# Fitting an antibody to the helical face of FliS

The surface this antibody covers on FliS, a flagellar protein from Nostoc, is formed mostly by helices lying side by side. Acids, amides and hydroxyls are exposed there among hydrophobic side chains. Every structure and outcome described here is computed, and none comes from a binding measurement.

The target sequence: MNDFTQTFLLRQEAQANLDNLVSNLQTIQTLLQEGQSPTIENIIKESIYLIEKIMPNLAFDNALKLTYLVRFLVNCLLDLETISSDTDKINQTIQEITIWHDTVITIFQSN

The starting antibody Fv: VH: EVQLVESGGDLVKPGGSLKLSCAASRFTVRSVNMSWVRQTPDKRLEWVATINVISNSLYYPDSVKGRFTISRDNAKNTLYLQMSSLRSEDTAMYYCARVQSNAFWYWGQGTSVTVSS VL: DVVMTQTPLSLPVSLGDQASISCRSSQSVQDSDGNDNLHWYLQKPGQSPKVLMYKVSNRFSGVSDRFSGSGSGTDFTLKISRVEAEDLGVYFCSQLLQYPYTFGAGTKLELK

A model of the two together, with the target as the first chain:
Amino acid sequence: MNDFTQTFLLRQEAQANLDNLVSNLQTIQTLLQEGQSPTIENIIKESIYLIEKIMPNLAFDNALKLTYLVRFLVNCLLDLETISSDTDKINQTIQEITIWHDTVITIFQSN
Amino acid sequence: EVQLVESGGDLVKPGGSLKLSCAASRFTVRSVNMSWVRQTPDKRLEWVATINVISNSLYYPDSVKGRFTISRDNAKNTLYLQMSSLRSEDTAMYYCARVQSNAFWYWGQGTSVTVSS
Amino acid sequence: DVVMTQTPLSLPVSLGDQASISCRSSQSVQDSDGNDNLHWYLQKPGQSPKVLMYKVSNRFSGVSDRFSGSGSGTDFTLKISRVEAEDLGVYFCSQLLQYPYTFGAGTKLELK
């Protein structure tokens, strides 16, 4: 395989991972409002996987922030049935995801 | 439920311009990757534009690069496709789509563009 | 460009038949982690396309378990265990691994 071609494809994949993580956070909110539990689980798991792919390429402080996001997502996954059955917990979880969504955008769009 | 509603399709002459709109509801267009996909009269699907969240990068296939511009207005929660130098081969049904997990998860109903003398 | 080739282009069936649709890519759609970025859409007559399967075998919300997807790398298959009237239409595969994003030409599932 040509080194230049492989490098280009890896950059595209890295960019897609970042974009997909941001999109996943909003999609978890959408699915929580729609009550689509199995799909929510899949997207949370995908988001954790994406973070693990992204973290090695980040500066320490930003990687540390994403470890807290992983902890938040793991807790959401473990508590998903309880969250999904309680409107107040759904709204609280949506609010927390909004904060994380903005945090992730700032990490990757910062100057 | 997620909804996408395209508008602005029309009959235009070759060399003309047209701006398509896609109004989104139940999600924020700023925070997801969005695309335009067209379906030509032979029923083939062709991707024509993507705007990414993080990079704010715009992508186009060679067939429309330099002639089409994707953009969004966050205040109106609306995606746009500005088309210029239109050709007969641009005749198609134009769909906006929300990208999730590297797939087009949500599609609008489409808006029809006809480029004819 | 990644060329997506679907076969057959037309698939006549009787209701209750099993149906199988092939999608082959000109190069691998597998990312560096081994995940295949191959997706399926159904366009029913008079409607816009709708996602059916994503990343090979994941059914979208509300899609019947009569649908299953398989394959890896360059060769992928969508199967319908028992065709119903609501399954009729055109099936498209796509890849969104790399630009330009590309689709197959479609397979029309229609009654004999």
């Amino acid at each position: 395989m040509n080194d230049f071609t492989q490098t280009f494809l890896l950059r595209q994949e890295a960019q897609a991972n970042l974009d997909n993580l941001v999109s996943n956070l909003q999609t978890i909110q959408t699915l929580l409002q729609e009550g689509q539990s199995p799909t929510i689980e899949n997207i949370i798991k995908e988001s954790i996987y994406l973070i693990e792919k992204i973290m090695p390429n980040l500066a320490f402080d930003n990687a540390l922030k994403l470890t807290y996001l992983v902890r938040f997502l793991v807790n959401c996954l473990l508590d998903l049935e309880t969250i999904s059955s309680d409107t107040d917990k759904i709204n609280q979880t949506i609010q927390e995801i909004t904060i994380w969504h903005d945090t992730v955008i700032t990490i990757f769009q910062s100057n | 439920e997620v909804q996408l509603v395209e508008s602005g399709g029309d009959l235009v002459k070759p060399g003309g311009s047209l701006k398509l709109s896609c109004a989104a509801s139940r999600f924020t267009v700023r925070s997801v990757n969005m695309s335009w996909v067209r379906q030509t009269p032979d029923k083939r699907l062709e991707w024509v534009a993507t705007i990414n969240v993080i990079s704010n990068s715009l992508y186009y296939p060679d067939s429309v690069k330099g002639r089409f511009t994707i953009s969004r207005d966050n205040a109106k929660n609306t995606l746009y496709l500005q088309m210029s130098s239109l050709r007969s081969e641009d005749t198609a049904m134009y769909y906006c789509a929300r990208v999730q997990s590297n797939a087009f998860w949500y599609w609008g109903q489409g808006t029809s563009v006809t480029v004819s003398s | 460009d990644v060329v997506m080739t679907q076969t057959p282009l037309s698939l006549p069936v009787s209701l209750g038949d099993q149906a199988s649709i092939s999608c082959r890519s000109s190069q691998s759609v597998q990312d560096s982690d081994g995940n295949d970025n191959l997706h399926w859409y159904l366009q029913k007559p008079g409607q816009s396309p709708k996602v059916l399967m994503y990343k090979v075998s994941n059914r979208f919300s509300g899609v019947s378990d009569r649908f299953s997807g398989s394959g890896s790398g360059t060769d992928f298959t969508l199967k319908i265990s028992r065709v119903e009237a609501e399954d009729l239409g055109v099936y498209f595969c796509s890849q969104l691994l790399q630009y330009p994003y590309t689709f197959g030409a479609g397979t029309k599932l229609e009654l004999k």

Antibody residues carry HC for the heavy chain or LC for the light chain, and unprefixed residues belong to the target. Numbering runs sequentially along each chain, not by an antibody scheme. Each trial alters the template, meaning the best design so far, and is compared with it.

## The light-chain loops and the base of CDR-H3

What happens when HC Trp105Phe, LC Asp33Thr and LC Ser61Arg are made together? HC Trp105 rests against Thr27, Thr39 and Ile43. LC Asp33 touches Tyr49, hydrogen-bonds to it and forms a salt bridge with Lys53, while LC Ser61 only grazes Thr39. The modelled interaction gets much weaker, and no reliable placement on the target emerges. A smaller ring, a lost charge pair or a bulky new cation could each be responsible.

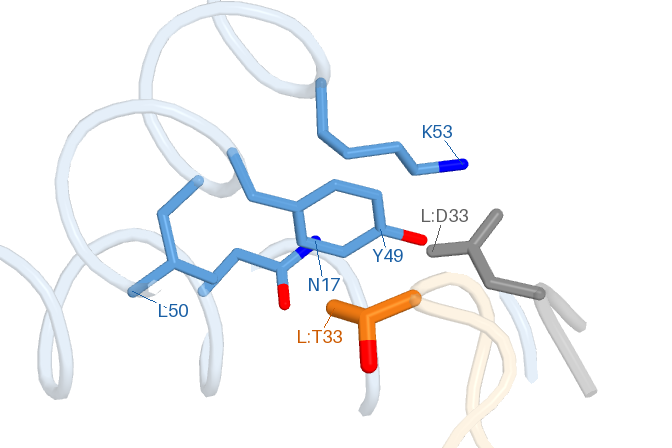
LC Asp33Thr, overlaid on the earlier design's pose near Tyr49 and Lys53, with the old side chain gray, the new one orange and target residues blue. Here and below, any dashes link polar atoms that lie close in one sampled model; a bond that most other predictions lack is treated as absent in the text.

Does LC Asp36Thr matter, at a CDR-L1 position with no lasting target contact? It scores level with the template and is not kept. Threonine makes no steady contact either, which probably explains the indifference, although some heavy-chain contacts around Asp19 rearrange.

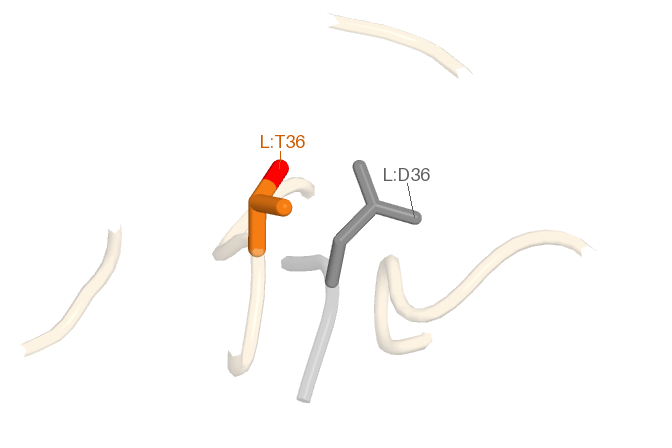
LC Asp36Thr, with no target residue near enough to be drawn.

How does HC Trp105Glu fare, putting an acid where the ring meets Thr27, Thr39 and Ile43? It scores far below the template, and the model cannot settle on a pose. Glutamate offers little hydrophobic surface, and burying its charge beside Ile43 is probably costly.

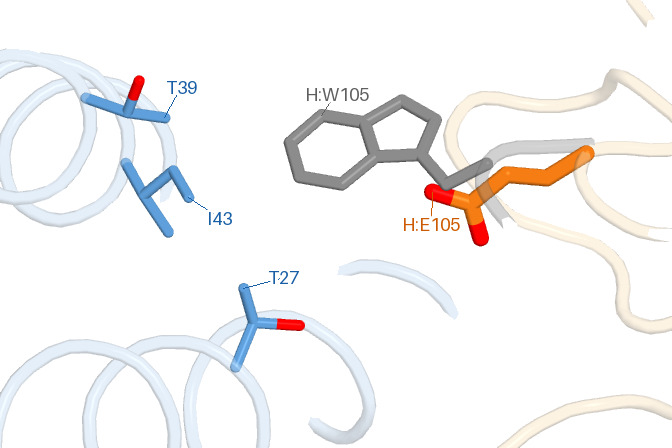
HC Trp105Glu beside Thr27, Thr39 and Ile43.

What does LC Ser32Tyr do to a serine that hydrogen-bonds to Glu13 through both backbone and side chain? It is expected to hurt, and the position of the antibody becomes uncertain. Tyrosine also has a hydroxyl, but holds it much farther out, so it likely cannot reproduce this short-range pairing.

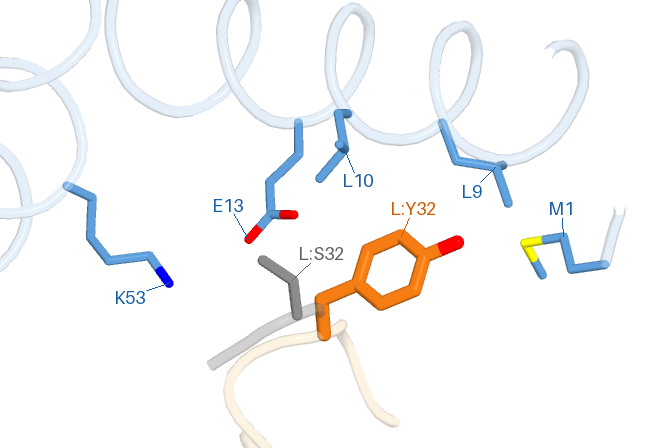
LC Ser32Tyr near Leu9, Leu10, Glu13 and Lys53.

What about LC Asn35Leu, where the amide just brushes Tyr49? The modelled interaction hardly changes, so the starting design remains the template. Leucine finds no stable partner, suggesting that this position is too peripheral for added hydrophobicity to count.

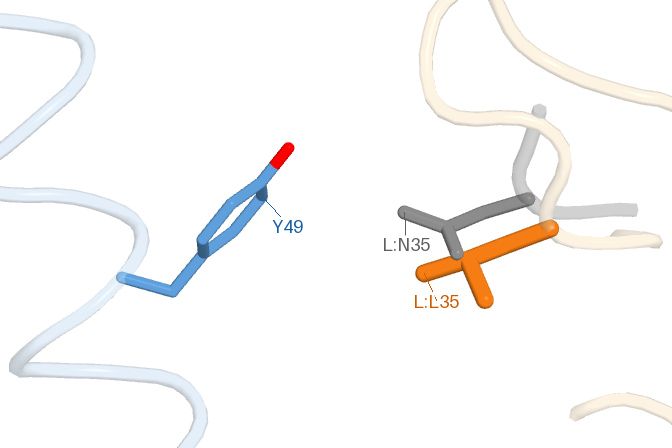
LC Asn35Leu next to Tyr49.

## The heavy-chain loops from Asp19 to Thr27

What follows from HC Asn52Arg, in CDR-H2, where asparagine lies against Asp19 and hydrogen-bonds to it? The modelled interaction gets stronger, and this design becomes the template. Arginine forms a salt bridge with Asp19 and leans on Gln15. HC Asn33 also gains a hydrogen bond to Asp19, while HC Ile54 loses its contacts there. Giving an exposed acid a positive partner is the likely benefit.

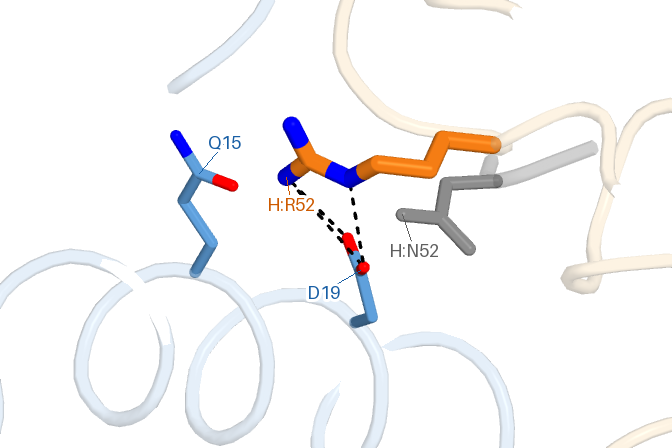
HC Asn52Arg with Gln15 and Asp19.

What is the effect of HC Gln100Asn, shortening a CDR-H3 amide that touches and hydrogen-bonds to Ser23, Asn24 and Thr27? It scores about even with the template and is not adopted here. Asparagine preserves the hydrogen bonds but packs only against Thr27, so the amide group seems to matter more than the length of its arm.

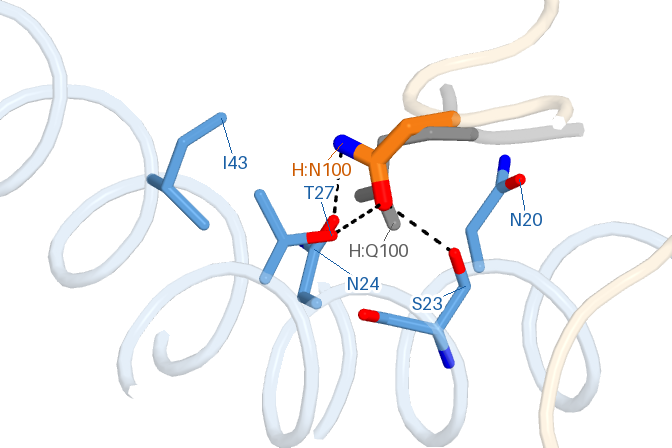
HC Gln100Asn among Ser23, Asn24 and Thr27.

How does HC Trp105Phe behave alone, replacing the ring that covers Thr27, Thr39 and Ile43? This variant scores below the template. Phenylalanine reaches only Thr27, and light-chain contacts with Leu9 and Glu13 disappear too. In this setting the smaller ring apparently leaves part of the patch uncovered.

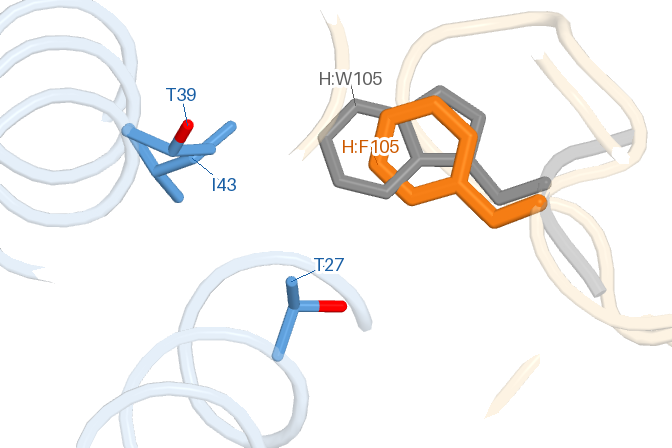
HC Trp105Phe facing Thr27, Thr39 and Ile43.

What comes of combining HC Val32Ser, HC Gln100Asn and LC Asn37Tyr? The valine sits against Ser23 and Gln26, the glutamine bonds to Ser23, Asn24 and Thr27, and LC Asn37 has no regular partner. The combination is expected to help, and all three substitutions enter the template.

HC Ser32 now hydrogen-bonds to Gln26, HC Asn100 bonds to Ser23 and Thr27, and LC Tyr37 makes no steady contact. Nearby, the HC Ser31 backbone bonds to Gln26 in place of His101, HC Asn33 moves from Asp19 to Asn20, and HC Arg52 reaches the Ala16 backbone. Better polar matching around Gln26 is plausible, and HC Gln100Asn was neutral alone, but no single substitution can be credited.

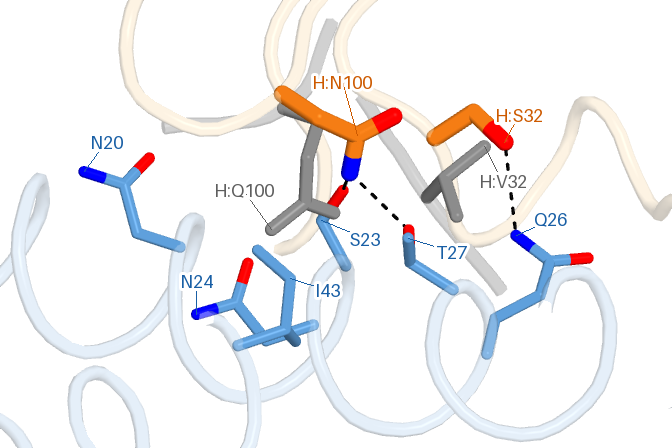
HC Gln100Asn and HC Val32Ser near Ser23, Asn24, Gln26 and Thr27.

## The flanks, from Thr30 to Tyr49

Does HC Arg26Ser make a difference, given that this CDR-H1 arginine only skims Thr30 and Gln33? The score stays roughly where it was, and the template is retained. Serine still skims Thr30, so the long charged side chain appears to contribute little.

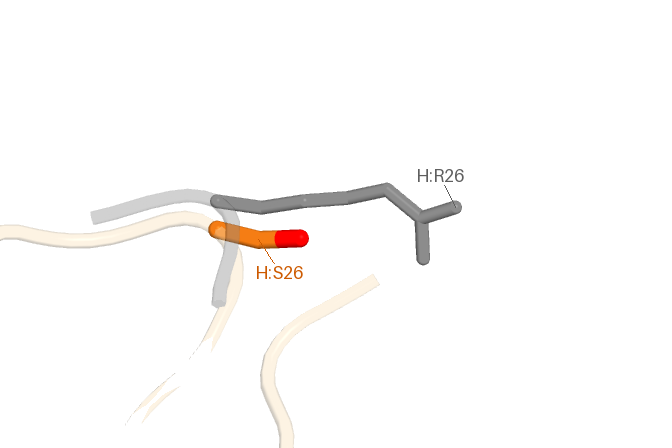
HC Arg26Ser, with no target residue close enough to show.

How do HC Ser101Leu, HC Asn102Gly and LC Ser61Phe work together? HC Ser101 hydrogen-bonds to Glu46, HC Asn102 lightly touches Asn20, and LC Ser61 now bonds to Ser37 and Thr39. The modelled interaction weakens sharply, with no dependable pose. Both serines give up their hydroxyls for hydrophobic bulk beside polar partners, and glycine may loosen CDR-H3, but these effects cannot be separated.

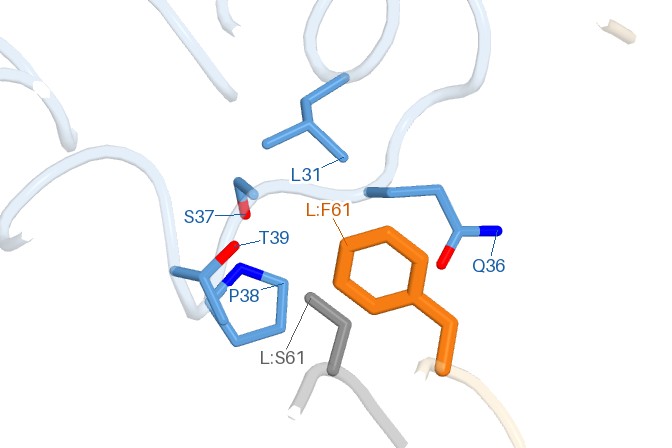
LC Ser61Phe near Gln36, Ser37, Pro38 and Thr39.

What happens with HC Trp105Tyr, another aromatic at the position covering Thr27, Thr39 and Ile43? It falls far below the template, and the model no longer places the antibody with confidence. Tyrosine may push its hydroxyl into a spot with no good partner. Taken with glutamate, this hints that the patch dislikes a polar tip.

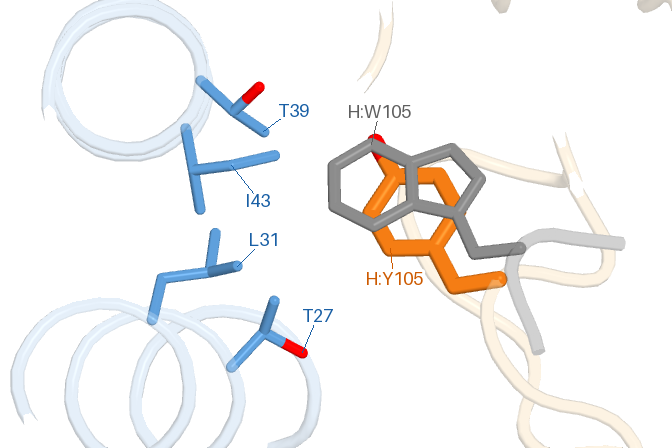
HC Trp105Tyr with Thr27, Leu31, Thr39 and Ile43.

What does LC Asp33Trp bring, where the aspartate now simply lies against Tyr49? It is expected to hurt badly. Tryptophan contacts Lys53 instead of Tyr49, and across the interface HC Arg52 loses its bond to the Ala16 backbone and HC Arg98 its bond to Thr30. The large ring may nudge the whole antibody out of position.

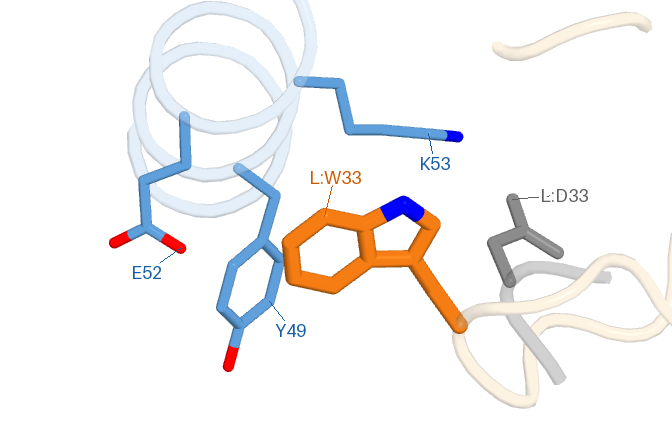
LC Asp33Trp near Tyr49, Glu52 and Lys53.

## CDR-H2 and the surrounding loops

How does HC Val53Ser fare, replacing a valine that rests on Asp19 and Val22? It scores above the template and takes its place. Serine gives up that packing and hydrogen-bonds to the Asp19 backbone. A small polar group probably suits this spot beside the acid better than a branched hydrocarbon.

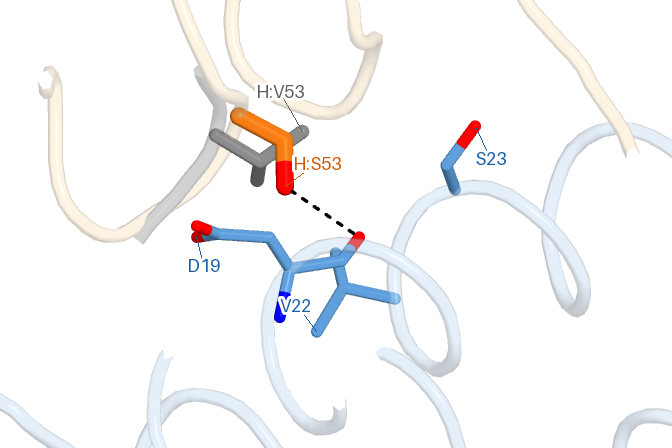
HC Val53Ser beside Asp19, Val22 and Ser23.

What results from HC Thr28Ala, HC Ser55Val and LC Phe60Ser together? HC Thr28 bonds to Gln26 through its backbone, HC Ser55 touches Gln15 and bonds to Asp19 through backbone and side chain, and LC Phe60 lies on Thr39. The modelled interaction becomes far weaker, and no convincing pose is found. Alanine could keep a backbone bond, so the lost hydroxyl at Asp19 and the lost ring at Thr39 are likelier causes, though neither is tested alone.

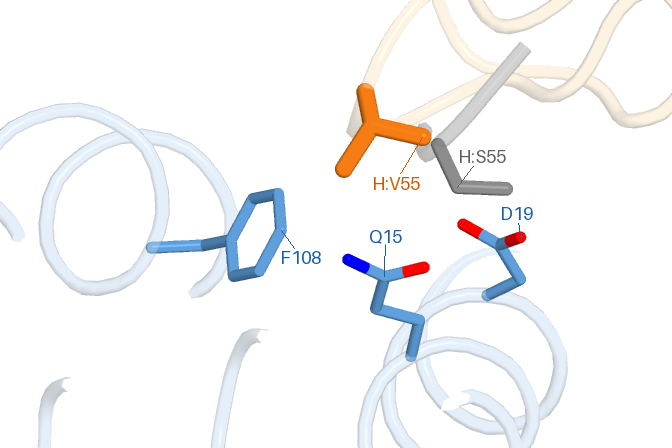
HC Ser55Val near Gln15, Asp19 and Phe108.

How does HC Trp105Phe do on the present template, where tryptophan still covers Thr27, Thr39 and Ile43? This time the score is about unchanged, and tryptophan stays. Phenylalanine reaches Ile43 as well as Thr27, while HC Ile54 gains contact with Phe108 and HC Tyr106 with Thr30. These contacts may offset the smaller ring, so the cost of a substitution can depend on the rest of the design.

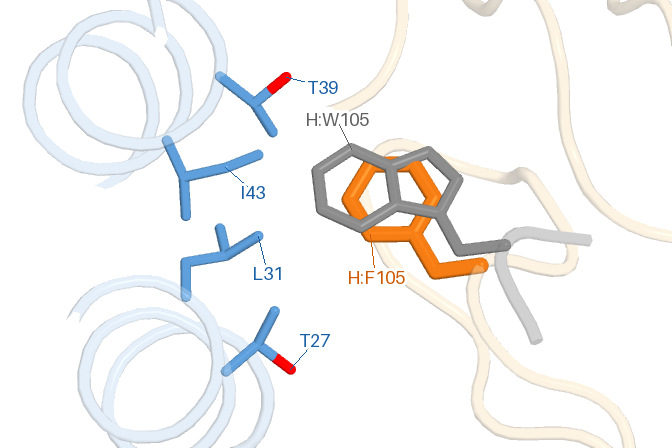
HC Trp105Phe against Thr27, Leu31, Thr39 and Ile43.

What is the joint effect of HC Thr28Ser, HC Ser31Arg and HC Ser55Trp? HC Thr28 and HC Ser31 bond to Gln26 through their backbones, and the latter also touches and bonds to His101. HC Ser55 contacts Gln15 and bonds to Asp19. The variant scores far below the template.

HC Ser28 keeps its backbone bond. HC Arg31 retains His101 and adds a salt bridge with Asp102, but loses Gln26. HC Trp55 lies on Gln15 and Leu18 and bonds to the Gln15 backbone, yet holds Asp19 only through its own backbone. The new contacts do not explain the drop, which may reflect crowding or the lost polar bonds.

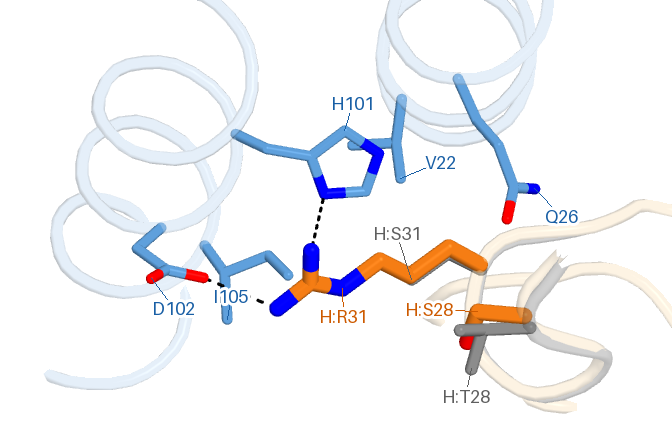
HC Ser31Arg and HC Thr28Ser near Gln26, His101 and Asp102.

## What this surface wants

The best design carries HC Val32Ser, HC Asn52Arg, HC Val53Ser, HC Gln100Asn and LC Asn37Tyr. It has a confidently predicted interface and scores far above the start.

Its sequence: VH: EVQLVESGGDLVKPGGSLKLSCAASRFTVRSSNMSWVRQTPDKRLEWVATIRSISNSLYYPDSVKGRFTISRDNAKNTLYLQMSSLRSEDTAMYYCARVNSNAFWYWGQGTSVTVSS VL: DVVMTQTPLSLPVSLGDQASISCRSSQSVQDSDGNDYLHWYLQKPGQSPKVLMYKVSNRFSGVSDRFSGSGSGTDFTLKISRVEAEDLGVYFCSQLLQYPYTFGAGTKLELK

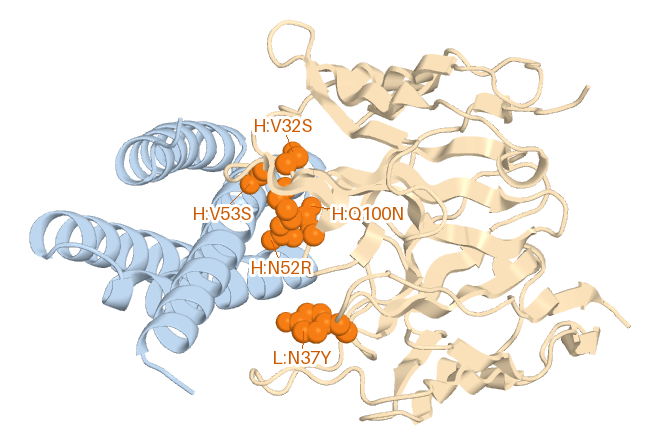
The whole final complex, with the target pale blue, the antibody pale orange and side chains that differ from the start as orange spheres.

The predictions favor polar partners along the helix from Gln15 to Thr30. Asp19 is a focal point, best served by arginine at HC 52 and serine at HC 53, with HC Ser55 adding hydrogen bonds. Serines at HC 31 and HC 32 meet Gln26, though neither is tested alone. Either amide at HC 100 suits Ser23, Asn24 and Thr27.

Hydrophobic contact is localized. Tryptophan is the most dependable choice at HC 105, over Thr27, Thr39 and Ile43, with phenylalanine tolerated in only one setting. HC Ile54 covers Leu18, Val22 and Ile105, and Glu46 pairs with HC Ser101 and LC Lys55.

The predictions argue against glutamate or tyrosine at HC 105, and against large aromatics at LC 32 and LC 33. Less certainly, since those substitutions come in groups, they discourage replacing the hydrogen-bonding serines at HC 31, HC 55, HC 101 and LC 61 with bulkier side chains.